Engineer: The target is the UPF0213 protein C7433_102344: MSQHWQLYLIKTAAGLLYTGITTDVTRRLAQHECGRGARALRGKGPLALVYACAAGDRAQASRLEYQVKQLPRQRKLQLVAEQPQSLETWLSAVR

The starting binder is a nanobody, numbered sequentially along its chain: QLQLVESGGGLVQAGGSMRLSCAASGSIIGYVVGWHRQAPGKQRELVAAIIGGLTSYDDSVKGRFTISRDNTKNTVYLQMNSLKVEDTAVYYCARGSGLFGGYDYWGQGTQVTVSS

Computed backbone of the complex, before any changes:
């Protein structure tokens, strides 16, 4: 029931990668585009969704968000390039 | 300049199955790819979209259609099962920046006709 969280990455017009979690990526992206979302994304459009996946419950999603936010930019680019179905599996692999 | 080429359409009886393919001439990695359809006299509508490990479906096709991708072939698929006459439409593959908007590269479309 509460396992409907999703993790996503957005690329800004300048190429910066923003990591977030939500229960509805479609609605959250719309909020970011109209300026009602994260303050860090205001004025950074156009925004592009470059990755998303199921992230389980709130606690699991928060742990995954933290892990992705700690990745160096090159590893985030690798995540986007590989488009893994399971983020948890990808993060646990030696890279 | 990206080119998207749909294939796999044709005539099928109601209750049947069909798989559509969307082959891309350039990278679709890191982009949303969506299947859309347009029936005669109707507006084009999003049917299914995929990015990373996330898929999204229109309510009218949930449980019957499955979108998938093969990154090694730079190709996205739409498996359509339990087809209904109302699924008859031209199906388009598109690349974009969001699940419901920002589609800026479109294929030419492939006709799917479901006979009763």
């Amino acid at each position: 029931m509460s396992q409907h969280w999703q993790l996503y990455l957005i690329k800004t017009a300048a190429g910066l990668l923003y990591t977030g979690i939500t229960t509805d990526v479609t609605r959250r992206l719309a909020q970011h585009e109209c300026g009602r979302g994260a303050r860090a994304l205001r004025g950074k459009g156009p925004l592009a969704l470059v990755y998303a996946c199921a992230a389980g419950d709130r606690a699991q999603a928060s742990r995954l968000e933290y892990q992705v936010k700690q990745l160096p930019r090159q590893r985030k680019l690798q995540l986007v390039a590989e488009q893994p179905q399971s983020l948890e599996t990808w993060l646990s692999a030696v890279r | 300049q990206l080119q998207l080429v749909e294939s796999g359409g044709g005539l099928v009886q109601a209750g049947g199955s069909m798989r559509l393919s969307c082959a891309a001439s350039g990278s679709i990695i890191g982009y949303v790819v969506g299947w859309h359809r347009q029936a005669p006299g109707k507006q084009r509508e999003l049917v299914a979209a995929i990015i990373g490990g996330l898929t999204s479906y229109d309510d009218s096709v949930k449980g019957r259609f499955t979108i998938s991708r093969d990154n090694t072939k730079n190709t996205v698929y739409l498996q359509m099962n339990s087809l209904k006459v109302e699924d008859t439409a031209v199906y388009y593959c598109a690349r974009g920046s969001g699940l419901f908007g920002g589609y800026d590269y479109w294929g030419q479309g492939t006709q799917v006709t479901v006979s009763s």

How does it sit?

Analyst: All structures and outcomes here are computed predictions, not laboratory measurements. The binder lies along a target strand. In CDR2, Gly53 and Leu54 form backbone hydrogen bonds with target Ala52, and in CDR3, Ser97 pairs likewise with target Leu49. Binder Val32 and Ile51 cover the strand's hydrophobic side chains, while Ile29 in CDR1 reaches target Ala81 on a helix. This design is our initial reference.

Engineer: Take G30Y, V32L, I51L and F100V. Gly30 grazes target Val50 and Val80, Val32 and Ile51 share target Leu49, and Phe100 rests on target Thr26. Is this mutant worse at binding than the reference?

Analyst: Yes, it's predicted to be far worse, with no reliable placement on the target. Reshaping the hydrophobic centre may spoil the fit, but no single substitution can be blamed.

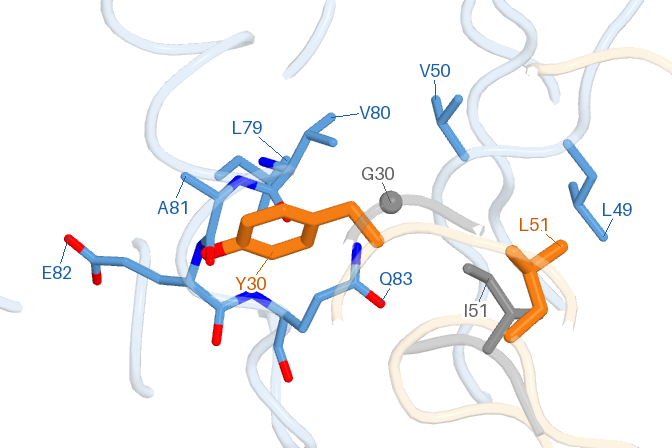
I51L and G30Y on the reference pose near target Leu49, Val50 and Val80, with old side chains gray, new ones orange and target residues blue. Only one of the repeated predictions is pictured each time, with dashes for its possible hydrogen bonds; the text goes by what most predictions agree on, which may be fewer bonds.

Engineer: Binder Gly101 has no lasting contact. How does G101Y stack up against the reference?

Analyst: Far behind in predicted binding, and its position is uncertain. The contacts don't explain why, though replacing a flexible glycine could reshape CDR3.

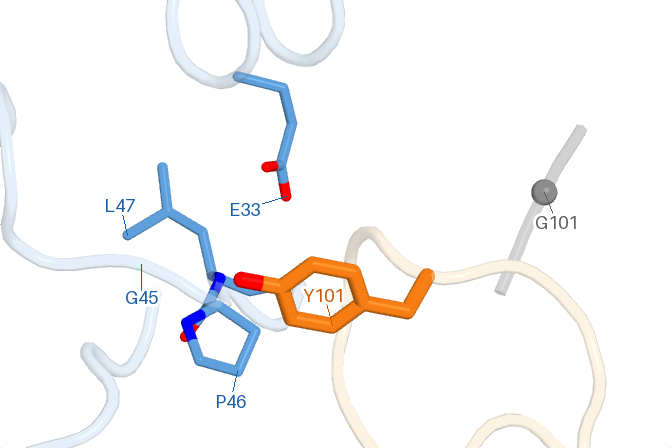
G101Y on the reference pose, near target Glu33 and Pro46.

Engineer: Binder Ile51 lies against target Leu49, Val50 and Tyr51. How would I51F change engagement?

Analyst: It sharply weakens modelled engagement, leaving no dependable pose. Phenylalanine is hydrophobic too, so the likely problem is fitting its larger, rigid ring against the strand.

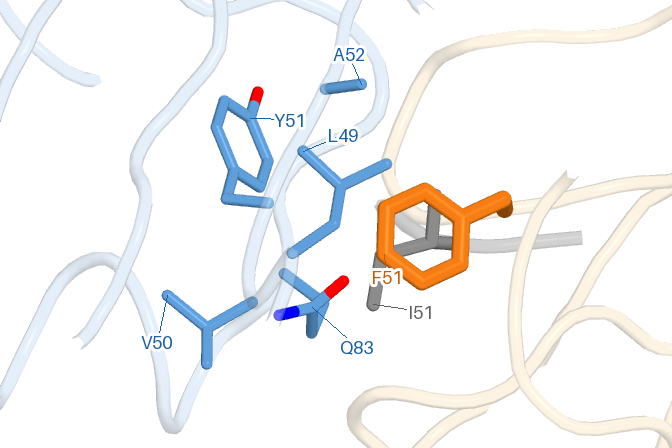
I51F beside target Leu49, Val50 and Tyr51.

Engineer: Binder Ser97 touches target Ala48 while pairing with target Leu49. Is S97D enhancing, neutral or detrimental for affinity?

Analyst: Strongly detrimental in the prediction, with no clear binding position. Aspartate has the same backbone groups, but its charge may be costly to bury beside these nonpolar residues.

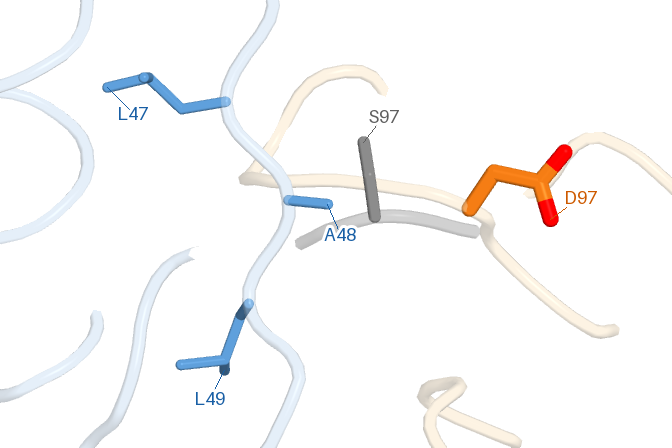
S97D beside target Leu47, Ala48 and Leu49.

Engineer: How's binding affected by G30V, S97I, G98E and F100N? Besides positions we've met, that changes Gly98, which skims target Leu29.

Analyst: Very negatively, by prediction, and the mutant can't be placed with confidence. Three substitutions fall in CDR3 and might together disturb its pairing with the strand.

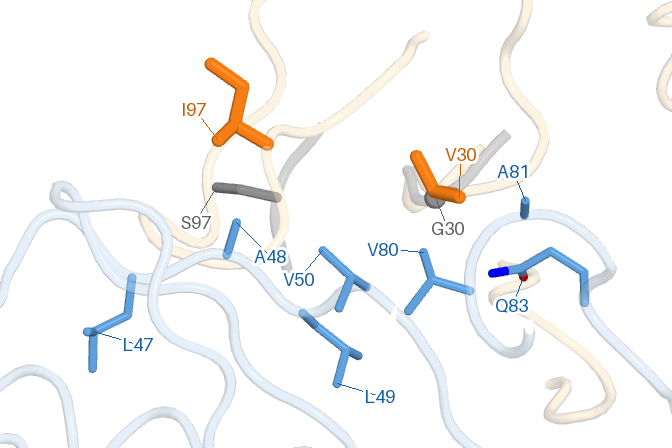
G30V and S97I on the reference pose, near target Ala48, Val50 and Val80.

Engineer: Binder Gly52 and Gly53 hydrogen-bond through their backbones to target Gln83 and Ala52, respectively. Is a mutant with G30Y, G52A, G53A and F100R worse at binding?

Analyst: Yes, it's expected to be much worse, and no convincing complex emerges. Even methyl groups might crowd this close backbone approach, though the other substitutions could also be responsible.

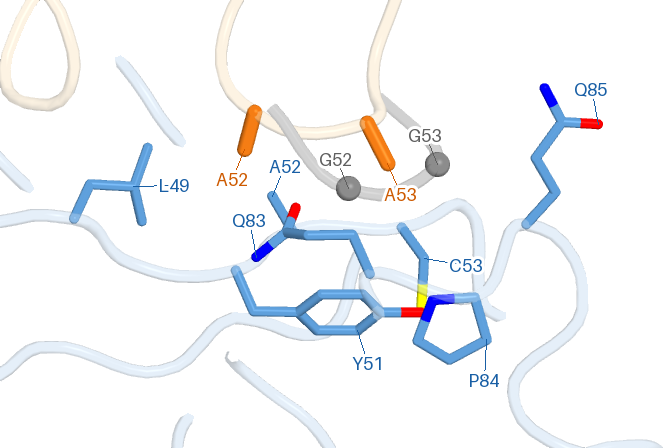
G53A and G52A near target Ala52, Cys53 and Gln83.

Engineer: How do I29L, I51V, G52S and S97I stack up together? The original residues touch target Ala81, Gln83 and the strand.

Analyst: Far behind the reference on computed binding, without a trustworthy pose. I29L and I51V look conservative, but shape changes at several contact points may add up.

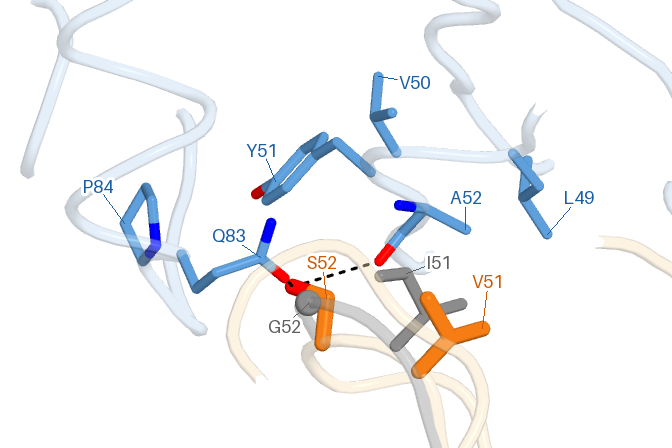
G52S and I51V near target Leu49, Tyr51 and Gln83.

Engineer: How would G53N alone change engagement, given that this glycine pairs with target Ala52?

Analyst: Predicted engagement weakens greatly, and the placement becomes unreliable. That suggests the CDR2 turn needs glycine's small size or backbone freedom here.

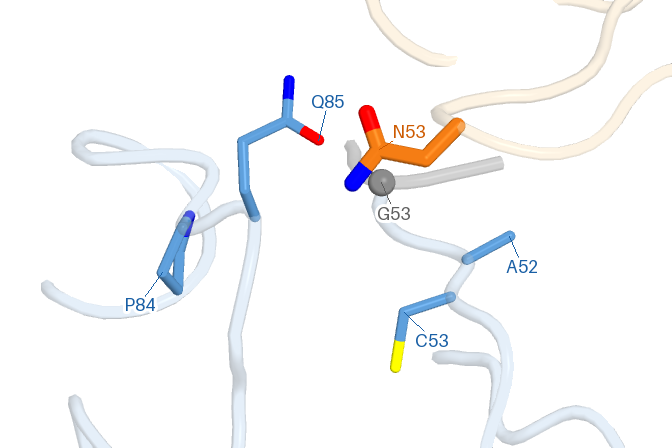
G53N near target Ala52, Cys53 and Pro84.

Engineer: Classify I51T, G53M, L99V and F100W for affinity. Ile51 and Gly53 hold the strand, Leu99 brushes target Val25, Thr26 and Leu49, and Phe100 meets that same threonine.

Analyst: Highly detrimental, as modelled, with no settled pose. It alters two CDR2 positions that are each sensitive alone, so it says little about the CDR3 substitutions.

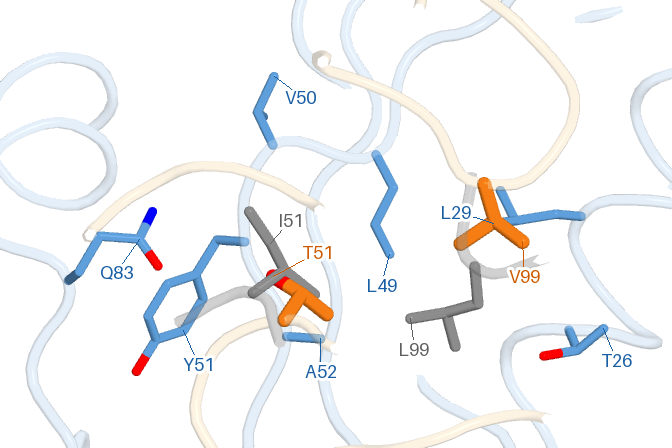
I51T and L99V near target Thr26, Leu49 and Tyr51.

Engineer: How's binding affected by L99G, which removes that lightly touching leucine side chain?

Analyst: Very negatively in the prediction, leaving the pose unresolved. Perhaps the leucine supports this version of CDR3, since its faint contacts hardly explain the loss. The starting design remains the reference.

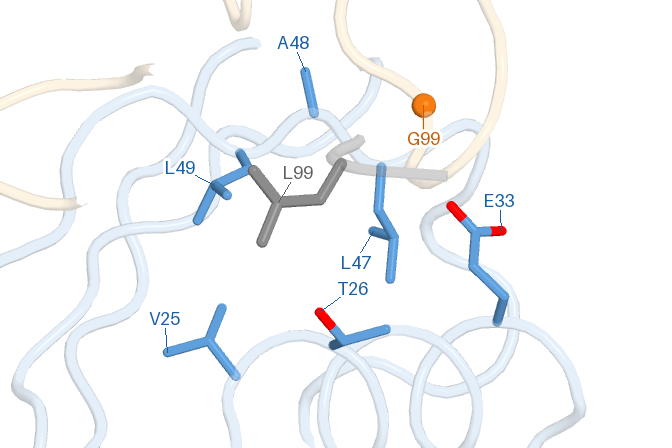
L99G on the reference pose, near target Val25, Thr26 and Leu49.

Engineer: Consider G30P, L99G, F100R and G101Y. Gly30 and Leu99 only graze the target, Phe100 rests on target Thr26, and Gly101 has no steady partner. Is this mutant worse at binding?

Analyst: No, it's predicted to be better, and becomes the reference with all four substitutions. Pro30 nestles against target Val50 and Val80. Arg100 lies against target Glu33 and hydrogen-bonds to it through its own backbone, while Gly99 and Tyr101 make only light contacts. Framework Arg69 gains a hydrogen bond to target Gln83, and binder Leu54 trades target Val25 for Cys53.

Proline plausibly stiffens CDR1 while covering a hydrophobic patch, and arginine's charge should suit a neighbouring glutamate. Neither is isolated, so the credit stays with the set. L99G and G101Y each hurt alone, which shows how much the surrounding sequence matters.

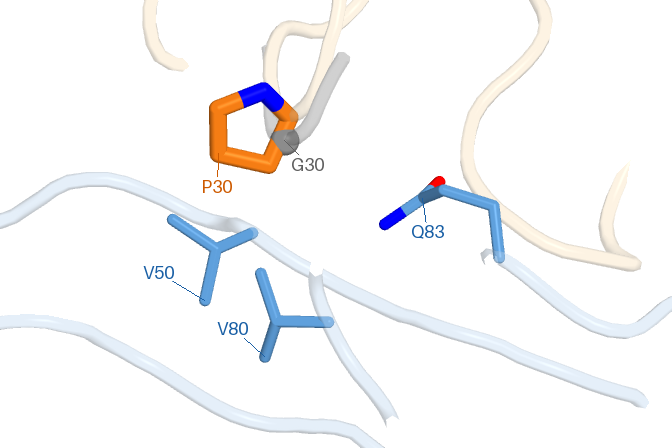
G30P beside target Val50, Val80 and Gln83.

Engineer: How does a mutant with I29T, V32I, S97E and G98S stack up? Ile29 now touches target Ala81 and Gln83, Val32 and Ser97 hold target Leu49, and Gly98 skims target Leu29.

Analyst: Far behind the new reference in predicted binding. Thr29 loses target Ala81, Ile32 has no steady contact, Glu97 loses the backbone pairing, and binder Arg69 lets go of target Gln83. Binder Gly99 instead pairs with target Leu47, and Tyr101 meets target Thr26. CDR3 seems to slip along the strand, and the new contacts don't compensate.

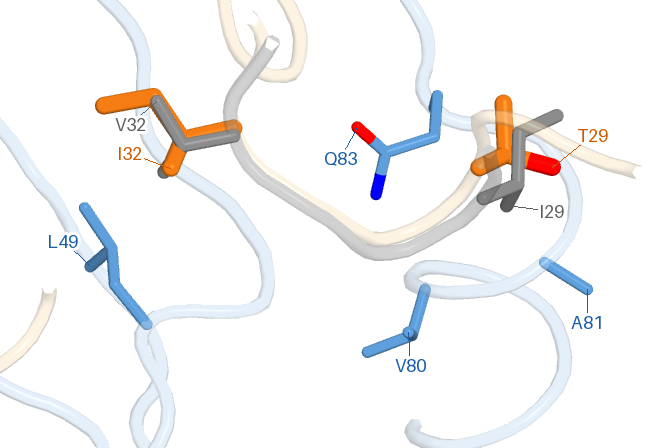
I29T and V32I near target Leu49, Ala81 and Gln83.

Engineer: How would I29T, G53Y, L54Q and G99H change engagement? Gly53 and Leu54 pair with target Ala52, Leu54 also touches target Gln6 and Cys53, and Gly99 brushes target Leu29 and Glu33.

Analyst: They weaken it severely in the model, which offers no credible pose. Losing the binder's Gly53 is a plausible cause, as with G53N, and making two hydrophobic contact residues polar may contribute.

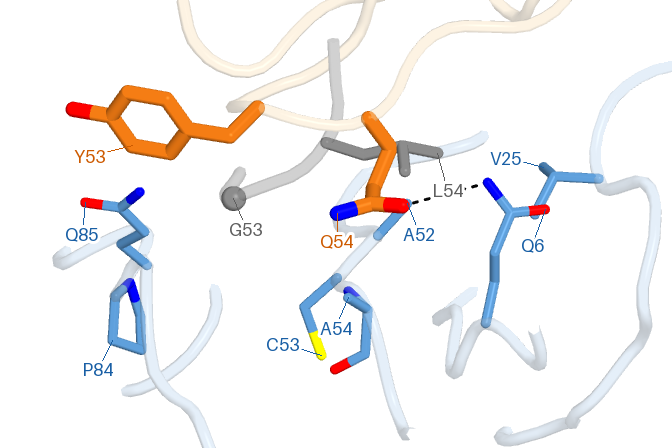
L54Q and G53Y near target Gln6, Ala52 and Cys53.

Engineer: Classify I29V, G52L, G53R and L54I. These replace the binder's contact with target Ala81 and the three CDR2 residues bonded to target Gln83 and Ala52.

Analyst: Very detrimental to expected affinity, with the binding position in doubt. Two bulky side chains in place of glycines probably keep the turn from approaching the strand.

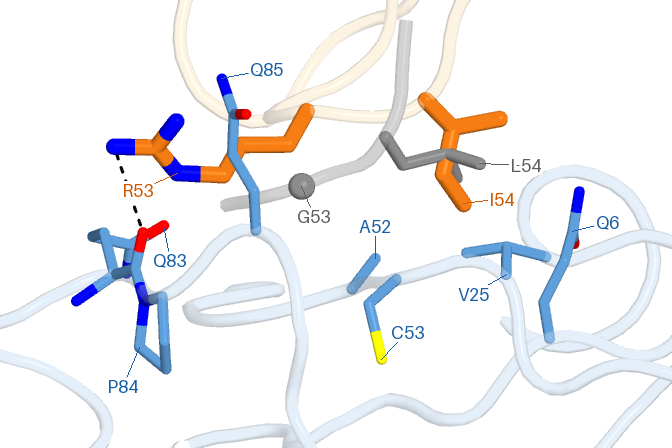
L54I and G53R near target Gln6, Ala52 and Gln83.

Engineer: Binder Pro30 sits on target Val50 and Val80. How's binding affected by P30E?

Analyst: Very negatively, as computed. The binder adopts a different pose, where Glu30 merely grazes target Pro46 and Ala48. This single substitution supports the idea that the two valines favor a compact, nonpolar ring over a flexible, charged side chain.

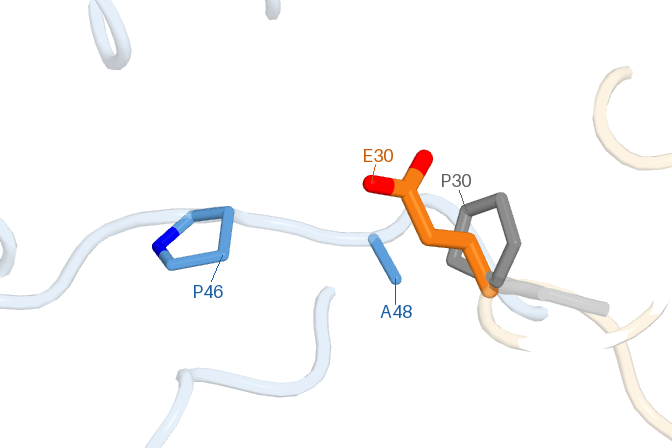
P30E near target Pro46 and Ala48, with the old binder laid onto the new pose.

Engineer: Take V32I, T55P, S97T and Y101W. Val32 and Ser97 contact the strand, Thr55 has no steady partner, and Tyr101 brushes target Glu33 and Pro46. Is this mutant worse at binding?

Analyst: No, the predictions are comparable, and the reference stays. Ile32 and Trp101 make no lasting contact, but Thr97 keeps both the contact with target Ala48 and the pairing with target Leu49. A small hydroxyl side chain appears to suit that position.

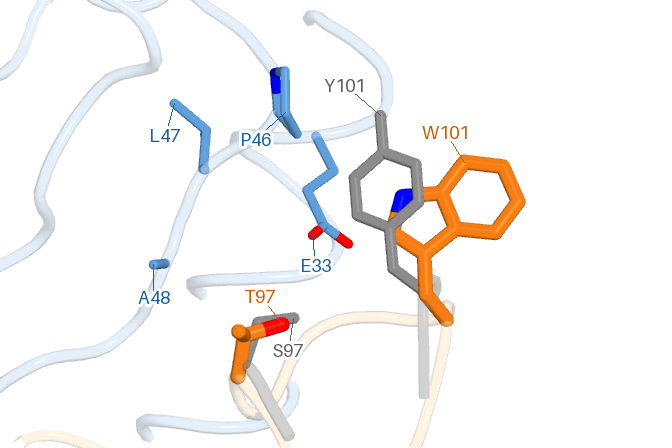
S97T and Y101W near target Glu33, Pro46 and Ala48.

Engineer: Binder Leu54 touches target Gln6, Ala52 and Cys53. How does L54F stack up?

Analyst: Behind the reference on modelled binding. Phe54 keeps the backbone pairing but loses target Cys53, and binder Ile29 loses target Ala81. The ring may nudge the whole binder out of its seat.

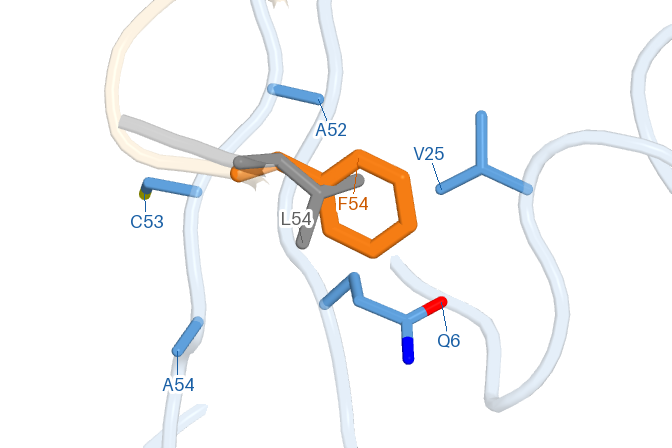
L54F beside target Gln6, Ala52 and Cys53.

Engineer: Binder Thr55 makes no regular contact. How would T55A change engagement?

Analyst: It strengthens predicted engagement, and this mutant becomes the reference. Ala55 has no steady partner either, so direct contact doesn't explain the gain. A smaller side chain might help the adjacent CDR2 turn settle.

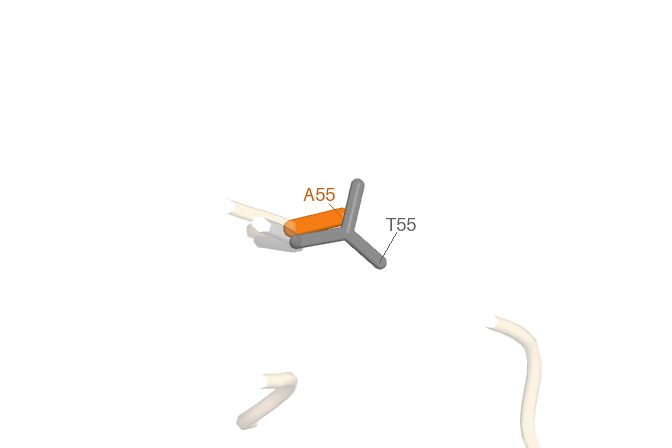
T55A, with no target residue close enough to draw.

Engineer: Classify I29T, V32I, G98S and G102Y. Ile29 touches target Ala81 and Gln83, Val32 meets target Leu49, Gly98 skims target Leu29, and Gly102 has no stable contact.

Analyst: Strongly detrimental to predicted affinity, so none is kept. Thr29 only brushes target Gln83, while Ile32 and Tyr102 find no steady partner. Binder Arg69 loses its hydrogen bond, and Ser97, though unchanged, leaves the strand as Gly99 pairs with target Leu47. The earlier mutant sharing I29T, V32I and G98S shows the same shift, which implicates that group without singling out a member.

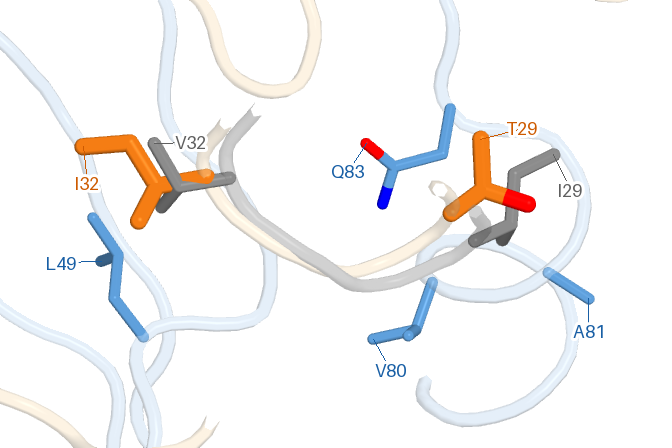
I29T and V32I near target Leu49, Val80 and Ala81.

Engineer: Which design is best overall?

Analyst: The one carrying G30P, T55A, L99G, F100R and G101Y: QLQLVESGGGLVQAGGSMRLSCAASGSIIPYVVGWHRQAPGKQRELVAAIIGGLASYDDSVKGRFTISRDNTKNTVYLQMNSLKVEDTAVYYCARGSGGRYGYDYWGQGTQVTVSS

It is predicted to bind far better than the start, with a confidently modelled interface. It keeps both backbone pairings with the strand, its Leu54 touches both target Val25 and Cys53, and its Tyr101 rests on target Pro46.

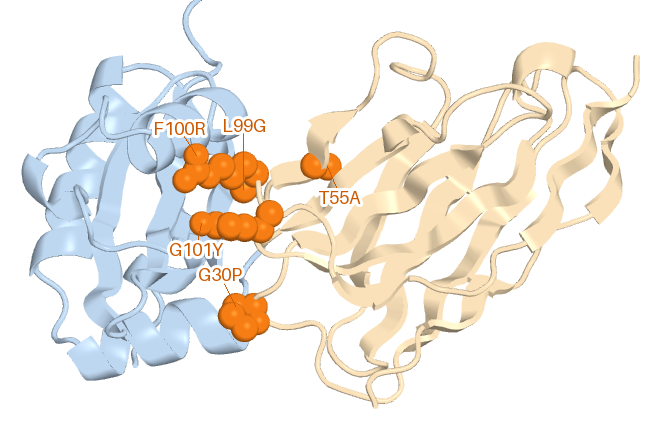
The final complex, with the target pale blue, the binder pale orange and side chains that differ from the start as orange spheres.

Engineer: What does this target want from a binder?

Analyst: The predictions favor backbone pairing at two points on its strand: binder Gly53 and Leu54 with target Ala52, and a small hydroxyl residue at binder position 97, serine or threonine, with target Leu49. Around those bonds they favor closely fitted nonpolar side chains, namely binder Ile51 on the strand, Leu54 beside it, Pro30 on target Val50 and Val80, and Ile29 on target Ala81. At the edges, binder Gly52 and Arg69 hydrogen-bond to target Gln83, and Arg100 meets target Glu33. Alanine is preferred to threonine at binder position 55.

They disfavor aromatic rings at binder positions 51 and 54, acidic residues at 30 and 97, and replacing Gly53. Binder Gly52 and Gly98 also look worth keeping, though that evidence comes only from combined substitutions. L99G and G101Y are favored only as part of the set with G30P and F100R.